# A nanobody against a Pedobacter copper chaperone

The target is a copper chaperone from Pedobacter, possibly a single domain of it.

Target sequence: METLNLKISGMGSAHCVGVVKDIIVKQDGVAIENIALGQATVSYNPEKVKPETIIQEIEKMGYKVDQ

Starting nanobody: QVQLVESGGGLVQAGGSLRLSCAASGRTSSILAIGWFRQAQGKEREFVATIILYLGLTYYTNSVKGRFTISRDDATNTVYLQMNSLKPEDTAIYYCAALVRGDYLDYANPRSYAYWGQGTQVTVSS

The predicted pose of the binder on its target:
């Protein structure tokens, strides 16, 4: 398991935090360590998922992710 | 570029059920989410439910959880709102709306939705 720290813009409310959380946990091999407005810390299994894939799913919703 | 047409509203007794339909046409591949909002006479439009299409994630306002279910039919570009155990407080005009890409993507905020249907009346009598 490896750690990924994300800065996420476009999250204006607790509803957005919930959406980003659900996007992340829907992916196999990913767990949330911490999430709040504008940021998330996740752990992932590099044999199951790549950081690029985690980021791409968040960005499909129109949020912007900085590492 | 996106047209939305609601149907399925009507008059029903308390405890009854209705299913609303939201048929989408036009450039439907741009839609990220379809939401249902409602507006009771003299009140602000309020969030009811939304479905995020590419993941099938659903969200509900607290007052309808366990009673309403949002779903979709990919083959017909139609989103449904199954409304069970209806109460007089559910009386409102129900609107479907489409969320497309934008700067502030809040599924519960009507300002995040670019396209709106004309509404369908739901009236729940005691």
């Amino acid at each position: 398991m490896e750690t990924l720290n994300l800065k996420i813009s476009g999250m204006g409310s607790a509803h957005c935090v919930g959406v980003v959380k659900d996007i992340i946990v829907k992916q196999d091999g990913v767990a949330i360590e911490n999430i709040a407005l504008g940021q998330a810390t996740v752990s992932y299994n590099p044999e199951k998922v790549k950081p690029e894939t985690i980021i791409q799913e968040i960005e499909k919703m129109g949020y912007k992710v900085d590492q | 570029q996106v047209q939305l047409v609601e149907s399925g509203g009507g008059l029903v007794q308390a405890g009854g059920s209705l299913r609303l339909s939201c048929a989408a046409s036009g450039r439907t591949s741009s839609i990220l989410a379809i939401g249902w909002f409602r507006q009771a006479q003299g009140k602000e439009r309020e969030f009811v439910a939304t479905i995020i299409l590419y993941l099938g994630l659903t969200y509900y306002t607290n007052s309808v959880k366990g009673r309403f279910t949002i779903s979709r039919d990919d083959a017909t570009n139609t989103v449904y709102l199954q409304m069970n155990s209806l109460k007089p407080e559910d009386t409102a005009i129900y609107y479907c709306a489409a969320l497309v890409r934008g700067d502030y993507l809040d599924y519960a905020n009507p300002r995040s939705y670019a396209y709106w249907g004309q509404g369908t009346q739901v009236t729940v009598s005691s």

Residues are numbered sequentially along each chain, without an antibody scheme. Every structure and outcome here is predicted, and no binding has been measured.

The starting design lies across two target helices and their neighboring loops. Its CDR1 places Leu32 on the target's Met61. CDR2 brings Ile52, Tyr54, Leu55, Leu57 and Tyr59 against the helices, around the target's Val19, Asp22 and Lys60. CDR3 reaches the target's Ser13, His15 and Tyr63. Each mutant is built on, and compared with, the best design so far, called the working design.

## L99I, L105I and D106S

This CDR3 mutant comes out far behind in the prediction, with no reliable placement. In the working design, Leu99 grazes the target's Met61, Leu105 rests on its Gly62 and Tyr63, and Asp106 hydrogen bonds to its Ser13 and His15. Serine's shorter reach or isoleucine's branching near the backbone could each disturb the loop's fit.

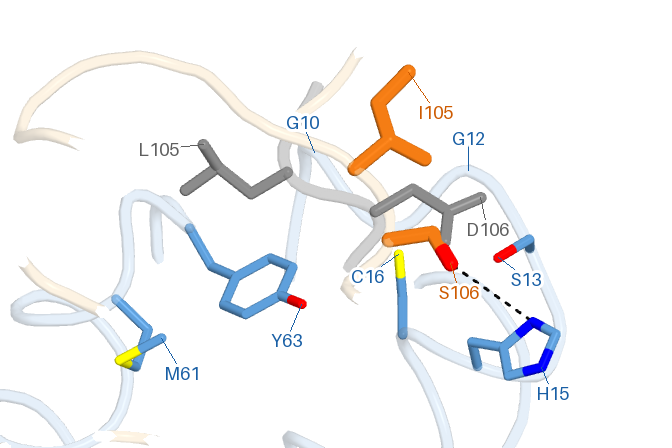
L105I and D106S near the target's Ser13, His15 and Tyr63, with old side chains gray, new ones orange and target residues blue. Dashes in these pictures mark polar contacts in a single prediction; some don't hold up in repeat predictions, and the text doesn't count them.

## L32V, Y54A and Y59F

The prediction puts this mutant far behind and cannot settle on a pose. Valine shortens the side chain facing the target's Met61, and alanine removes a ring that packs on its Lys60 and bonds to its Glu57 backbone. Phenylalanine lacks the hydroxyl that binder Tyr59 offers the target's Asp22. Any of these losses could matter.

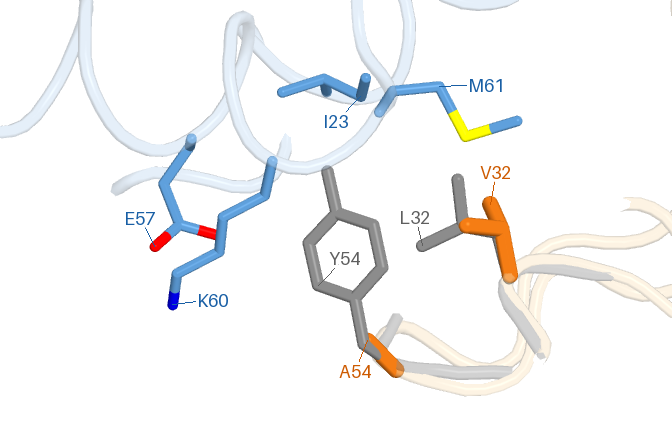
Y54A and L32V, laid onto the working design's pose, near the target's Glu57, Lys60 and Met61.

## Y59F, L99V and R101T

These edits also fall far behind, leaving the docking uncertain. Besides the lost hydroxyl and a smaller residue beside the target's Met61, threonine is probably too short to reproduce Arg101's hydrogen bonds to the backbone of target Glu59 and Lys60. Y59F recurs, but is not isolated.

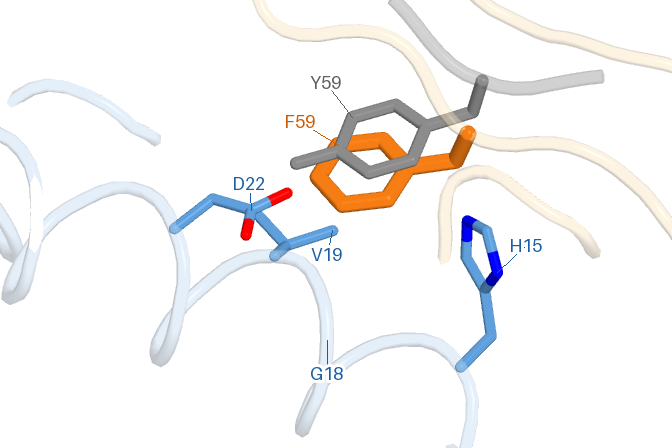
Y59F beside the target's Val19 and Asp22.

## L32W and Y59R

The pair comes out behind, without a trustworthy pose. Tryptophan may crowd the space Leu32 fills against the target's Met61. Arginine could in principle pair with the target's Asp22, but gives up the tyrosine ring lying over its Val19.

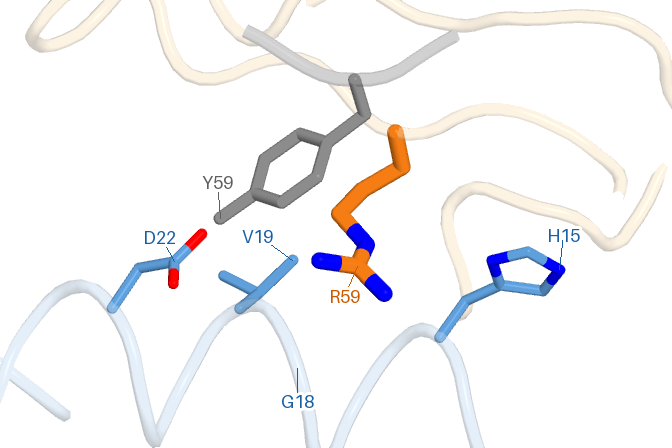
Y59R near the target's Val19 and Asp22.

## L32F, Y54D and Y59N

This mutant trails by a wide margin and has no dependable placement. It adds bulk against the target's Met61 and replaces CDR2 rings with short polar groups. Binder Asp54 would also sit near the target's Glu57, where like charges may repel.

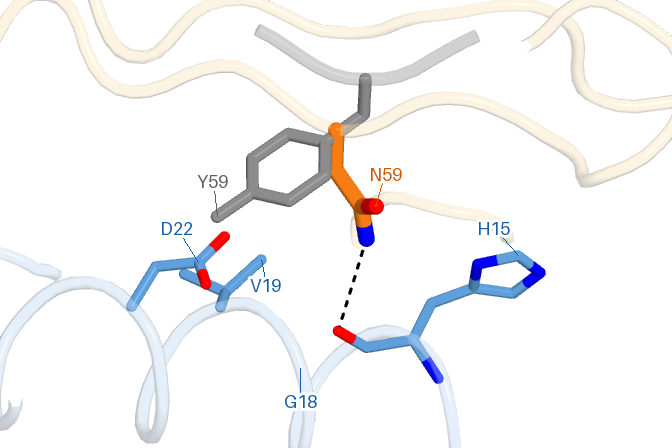
Y59N facing the target's Val19 and Asp22.

## I52N and D106L

Together these land far behind, with the pose unresolved. Asparagine puts a polar amide where Ile52 covers the target's hydrophobic Val19 and Met61. Leucine puts hydrocarbon where Asp106 bonds to the target's Ser13 and His15. Both look chemically mismatched.

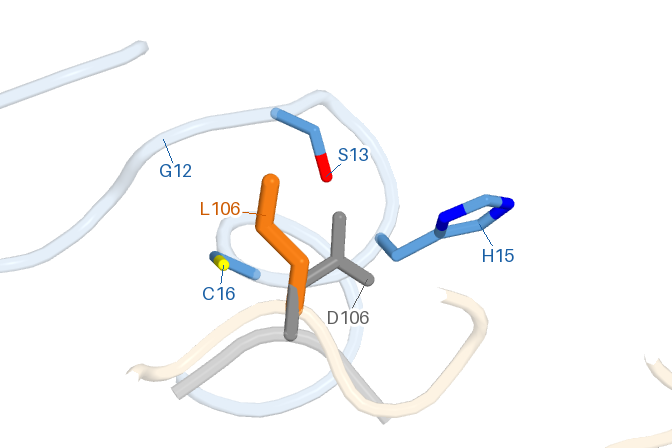
D106L, laid onto the working design's pose, near the target's Ser13 and His15.

## L57M, Y59W and Y104K

The prediction leaves this mutant far behind and is unsure where it sits. Leu57 and Tyr59 both meet the target's Asp22, so a more flexible chain and a larger ring may spoil that fit. Tyr104 only brushes the target's Gly10, and lysine's effect there is unknown.

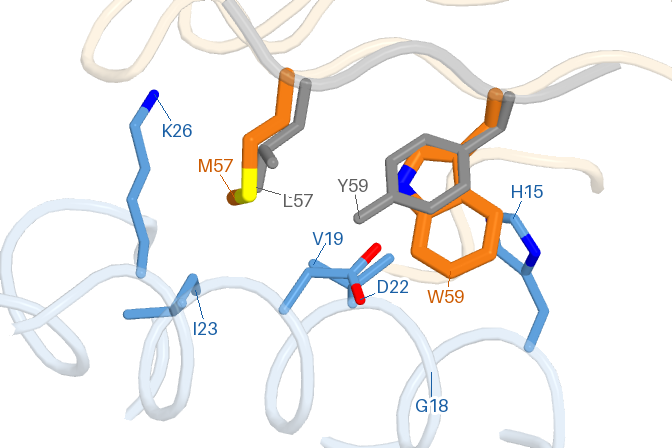
Y59W and L57M near the target's Val19, Asp22 and Lys26.

## L55G and R101G

The double glycine mutant comes out behind, though it keeps a pose. Gly55 trades leucine's packing on the target's Ile23 and Lys26 for a backbone hydrogen bond to Lys26. Gly101 makes none of arginine's contacts.

Elsewhere, binder Tyr54 shifts from the target's Glu57 backbone to hydrogen bonds with Glu57 and Lys60. The target's His15 gains contact with binder Tyr59 but loses Asp106 and Tyr107. The new contacts apparently do not make up for the looser CDR3.

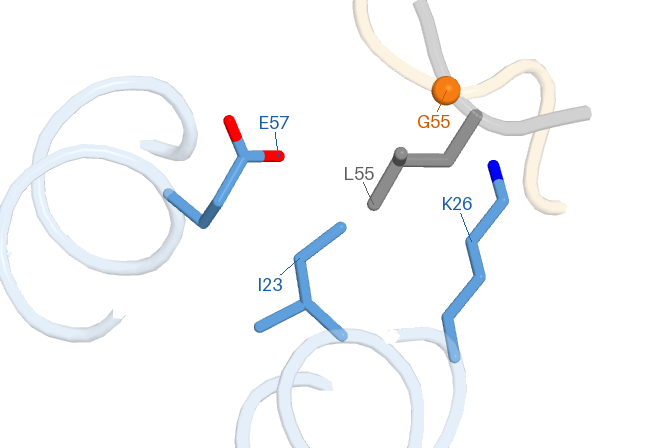
L55G beside the target's Ile23 and Lys26.

## L32I

This mutant comes out level, so the working design keeps Leu32. Isoleucine packs on the target's Met61 as leucine does, and binder Leu57 picks up contact with the target's Lys26. An aliphatic side chain of this size seems sufficient.

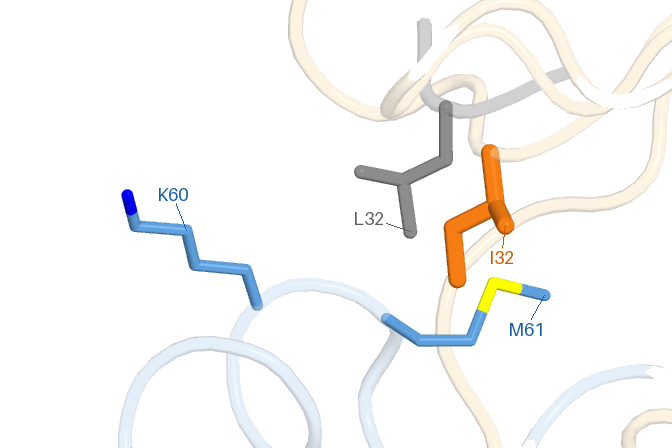
L32I next to the target's Lys60 and Met61.

## Y59H and Y107R

These edits drop far behind, and no convincing pose emerges. Both tyrosines cover the target's Val19, with Tyr59 also bonding to its Asp22 and Tyr107 resting on its His15. A smaller polar ring and a charged chain are probably poor covers for that surface.

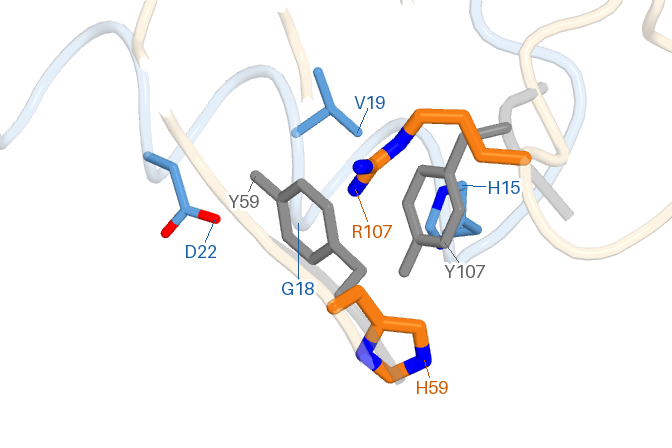
Y107R and Y59H around the target's His15, Val19 and Asp22.

## L32F

On its own, L32F comes out behind and loses a reliable placement. Leucine and isoleucine both fit against the target's Met61, so the ring is probably too bulky or the wrong shape. Crowding could also have contributed to the L32W mutant's setback.

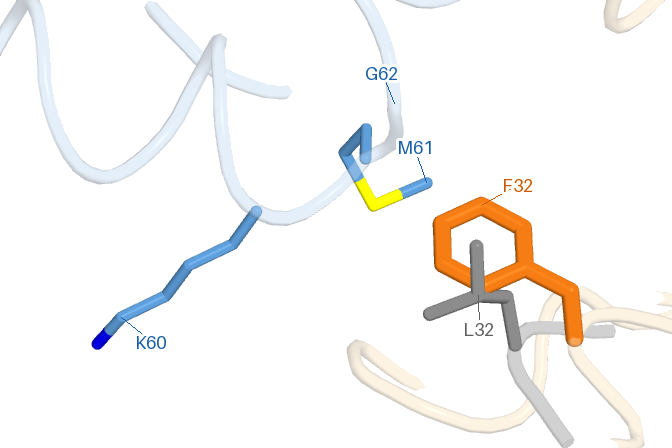
L32F near the target's Lys60, Met61 and Gly62.

## L105I and Y107K

The prediction places this pair far behind, with uncertain docking. Isoleucine changes the shape presented to the target's Gly62 and Tyr63, while lysine replaces the ring on its His15 and Val19. Both positively charged replacements for Tyr107 appear in poor mutants, although neither appears alone.

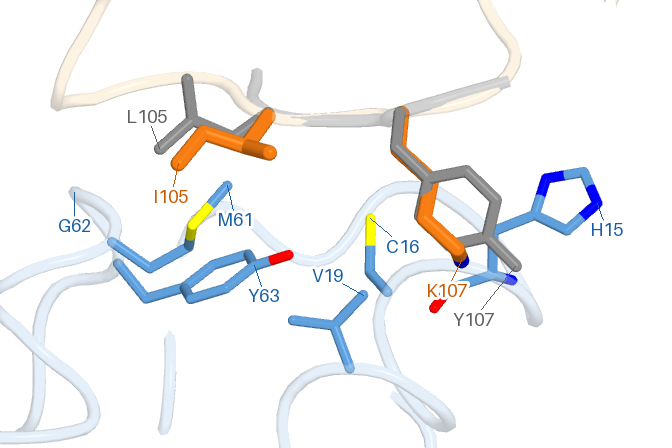
L105I and Y107K, laid onto the working design's pose, near the target's His15, Val19 and Tyr63.

## L57I and R101S

This mutant ends up far behind, lacking a settled pose. Isoleucine reshapes the contact with the target's Asp22, and serine is unlikely to reach the backbone of its Glu59 and Lys60. Every mutant that shortens Arg101 trails, always with other edits present.

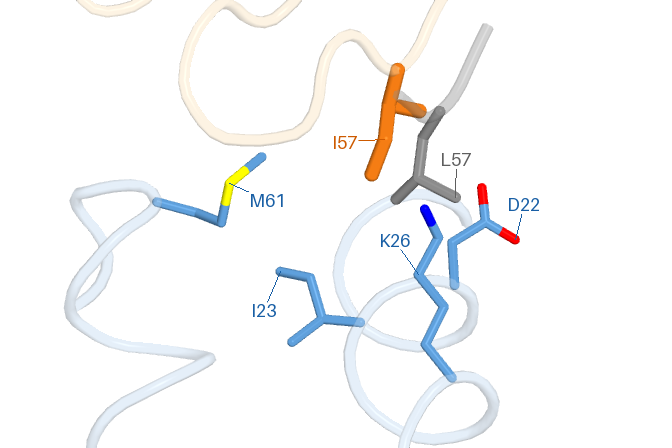
L57I near the target's Asp22, Ile23 and Lys26.

## Y54I, L105F and R111S

The combination comes out behind while remaining docked. Phe105 packs on the target's Val19, Met61 and Tyr63 and keeps the backbone bond to Tyr63. Ile54, however, only skims the target's Lys60 and Met61 and loses tyrosine's bond to the Glu57 backbone. Binder position 111 stays clear of the target.

Binder Leu55 also exchanges the target's Lys26 for Met61, and Arg101 releases the target's Glu59 backbone. The lost polar contacts may outweigh the added packing.

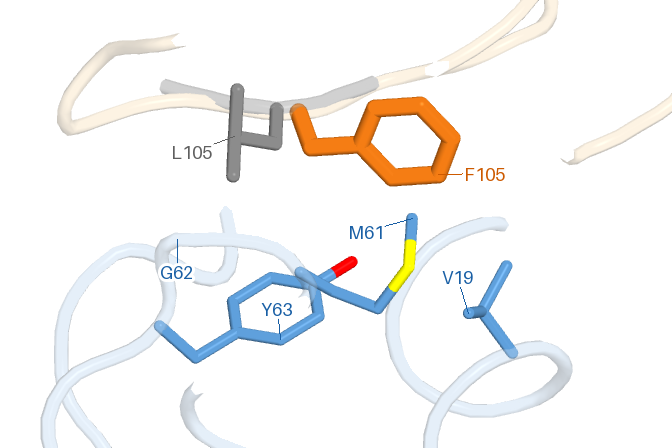
L105F among the target's Val19, Met61 and Tyr63.

## D106L

This single edit falls far behind, with no credible pose. Leucine's side chain cannot make aspartate's hydrogen bonds to the target's Ser13 and His15, which suggests that these help anchor CDR3. The edit alone could account for the I52N and D106L result.

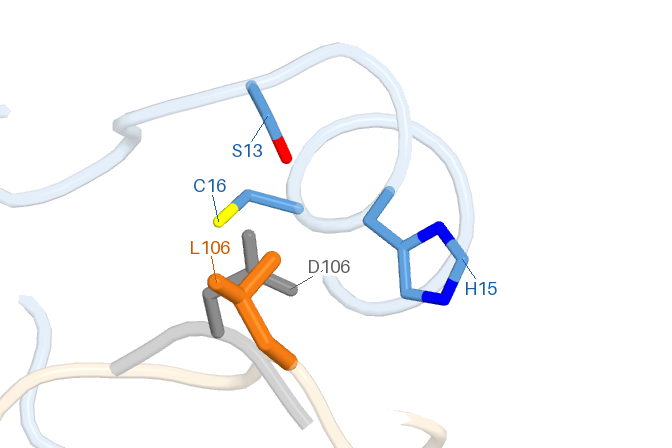
D106L facing the target's Ser13, His15 and Cys16.

## L105P

Proline comes out ahead in the prediction and enters the working design. It keeps leucine's packing on the target's Gly62 and Tyr63 and the backbone bond to Tyr63, and also touches Met61. Binder Asp106 gains the target's Cys16 and Leu57 gains its Lys26, while Tyr59 stops packing on its Asp22 and Arg101 releases its Glu59 backbone.

Proline restricts backbone rotation, so it may hold CDR3 in a shape that presents the neighboring Asp106 well.

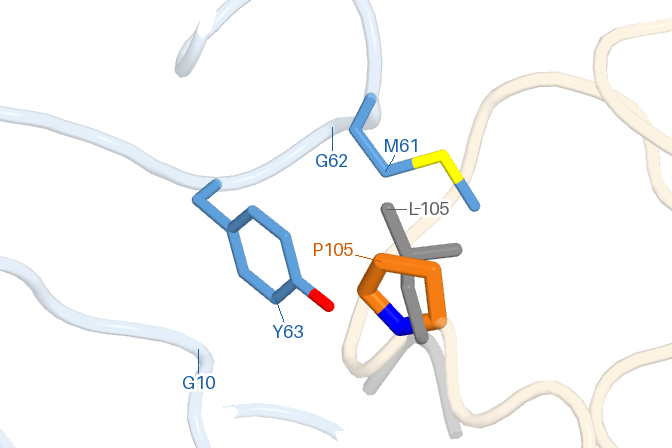
L105P against the target's Met61, Gly62 and Tyr63.

## I52Y and D103E

This pair moves ahead, and both edits are carried forward. Tyr52 covers the target's Val19 and Met61 as isoleucine did, with a broader ring. Glu103 just reaches the target's Gly10, where aspartate had no lasting contact.

Binder Tyr54 exchanges its bond to the target's Glu57 backbone for hydrogen bonds with Glu57 and Lys60, and packs on Glu57. Pro105 leaves the target's Met61 and Gly62. Fuller coverage of the hydrophobic patch is a plausible cause, but neither edit is isolated.

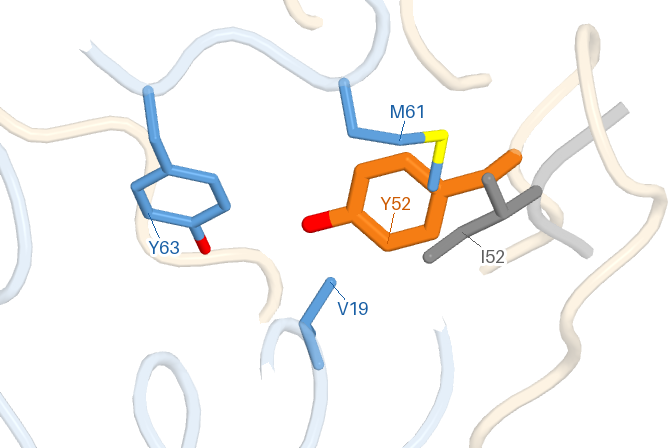
I52Y near the target's Val19, Met61 and Tyr63.

## R111S and S112A

The prediction barely moves, and the working design stays as it is. Neither CDR3 position holds a contact with the target before or after, consistent with their tolerating smaller side chains.

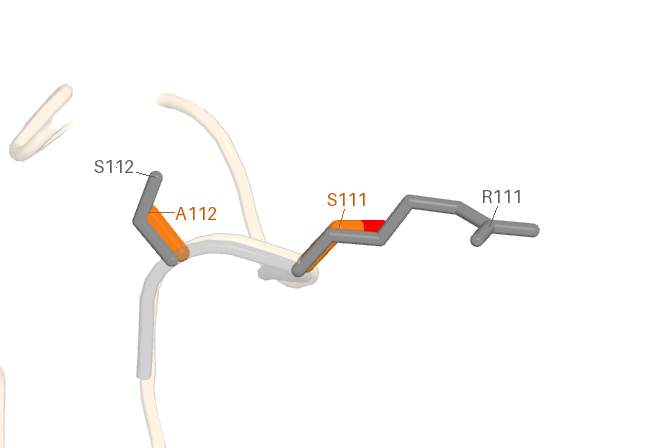
R111S and S112A, with no target residue close enough to draw.

## T58I, G102N and S112A

This mutant comes out ahead and becomes the working design. Binder positions 58 and 112 remain off the target, and Asn102 grazes the target's Gly62 just as glycine did. Binder Tyr104 loses packing on the target's Gly12. The contacts do not explain the gain, though an effect on loop shape is possible.

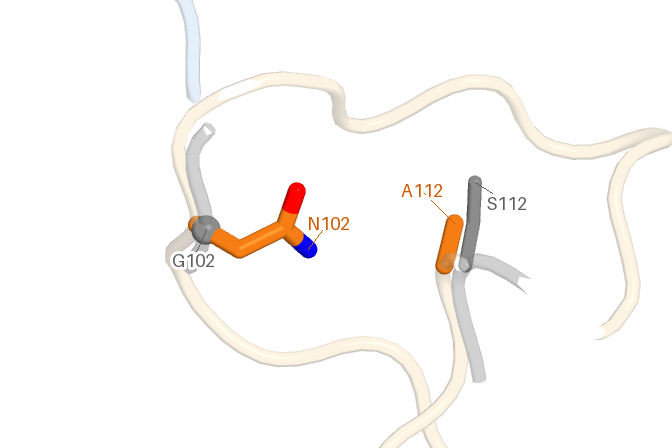
G102N and S112A, with no target residue near enough to show.

## The final design

The best design carries I52Y, T58I, G102N, D103E, L105P and S112A. It comes out far ahead of the start in the prediction, with a confidently modelled interface.

Final sequence: QVQLVESGGGLVQAGGSLRLSCAASGRTSSILAIGWFRQAQGKEREFVATIYLYLGLIYYTNSVKGRFTISRDDATNTVYLQMNSLKPEDTAIYYCAALVRNEYPDYANPRAYAYWGQGTQVTVSS

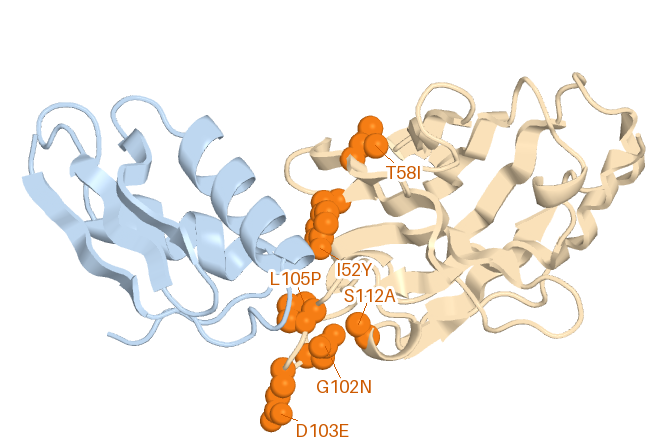
The final complex, with the target pale blue, the binder pale orange and side chains that differ from the start as orange spheres.

## What this target wants from a binder

The predictions favor a hydrophobic cover over the target's Val19 and Met61. In the final design, binder Tyr52 spans both, Tyr59 and Tyr107 lie on Val19, and Leu32, Tyr54, Leu55 and Leu57 gather around Met61. Binder position 32 suits leucine or isoleucine.

Around that patch, they favor polar partners. Binder Asp106 has the clearest support, bonding to the target's Ser13 and His15 beside a compact, rigid Pro105 on the target's Gly10 and Tyr63. Binder Tyr54 bonds to the target's Glu57 and Lys60, Tyr59 to its Asp22, and Arg101 once more to its Glu59 backbone.

Single edits argue against leucine at binder position 106 and phenylalanine at 32. Replacing Tyr54 or Tyr59, shortening Arg101, or putting a positive charge at 107 also looks unfavorable in the predictions, though that evidence comes only from combined edits.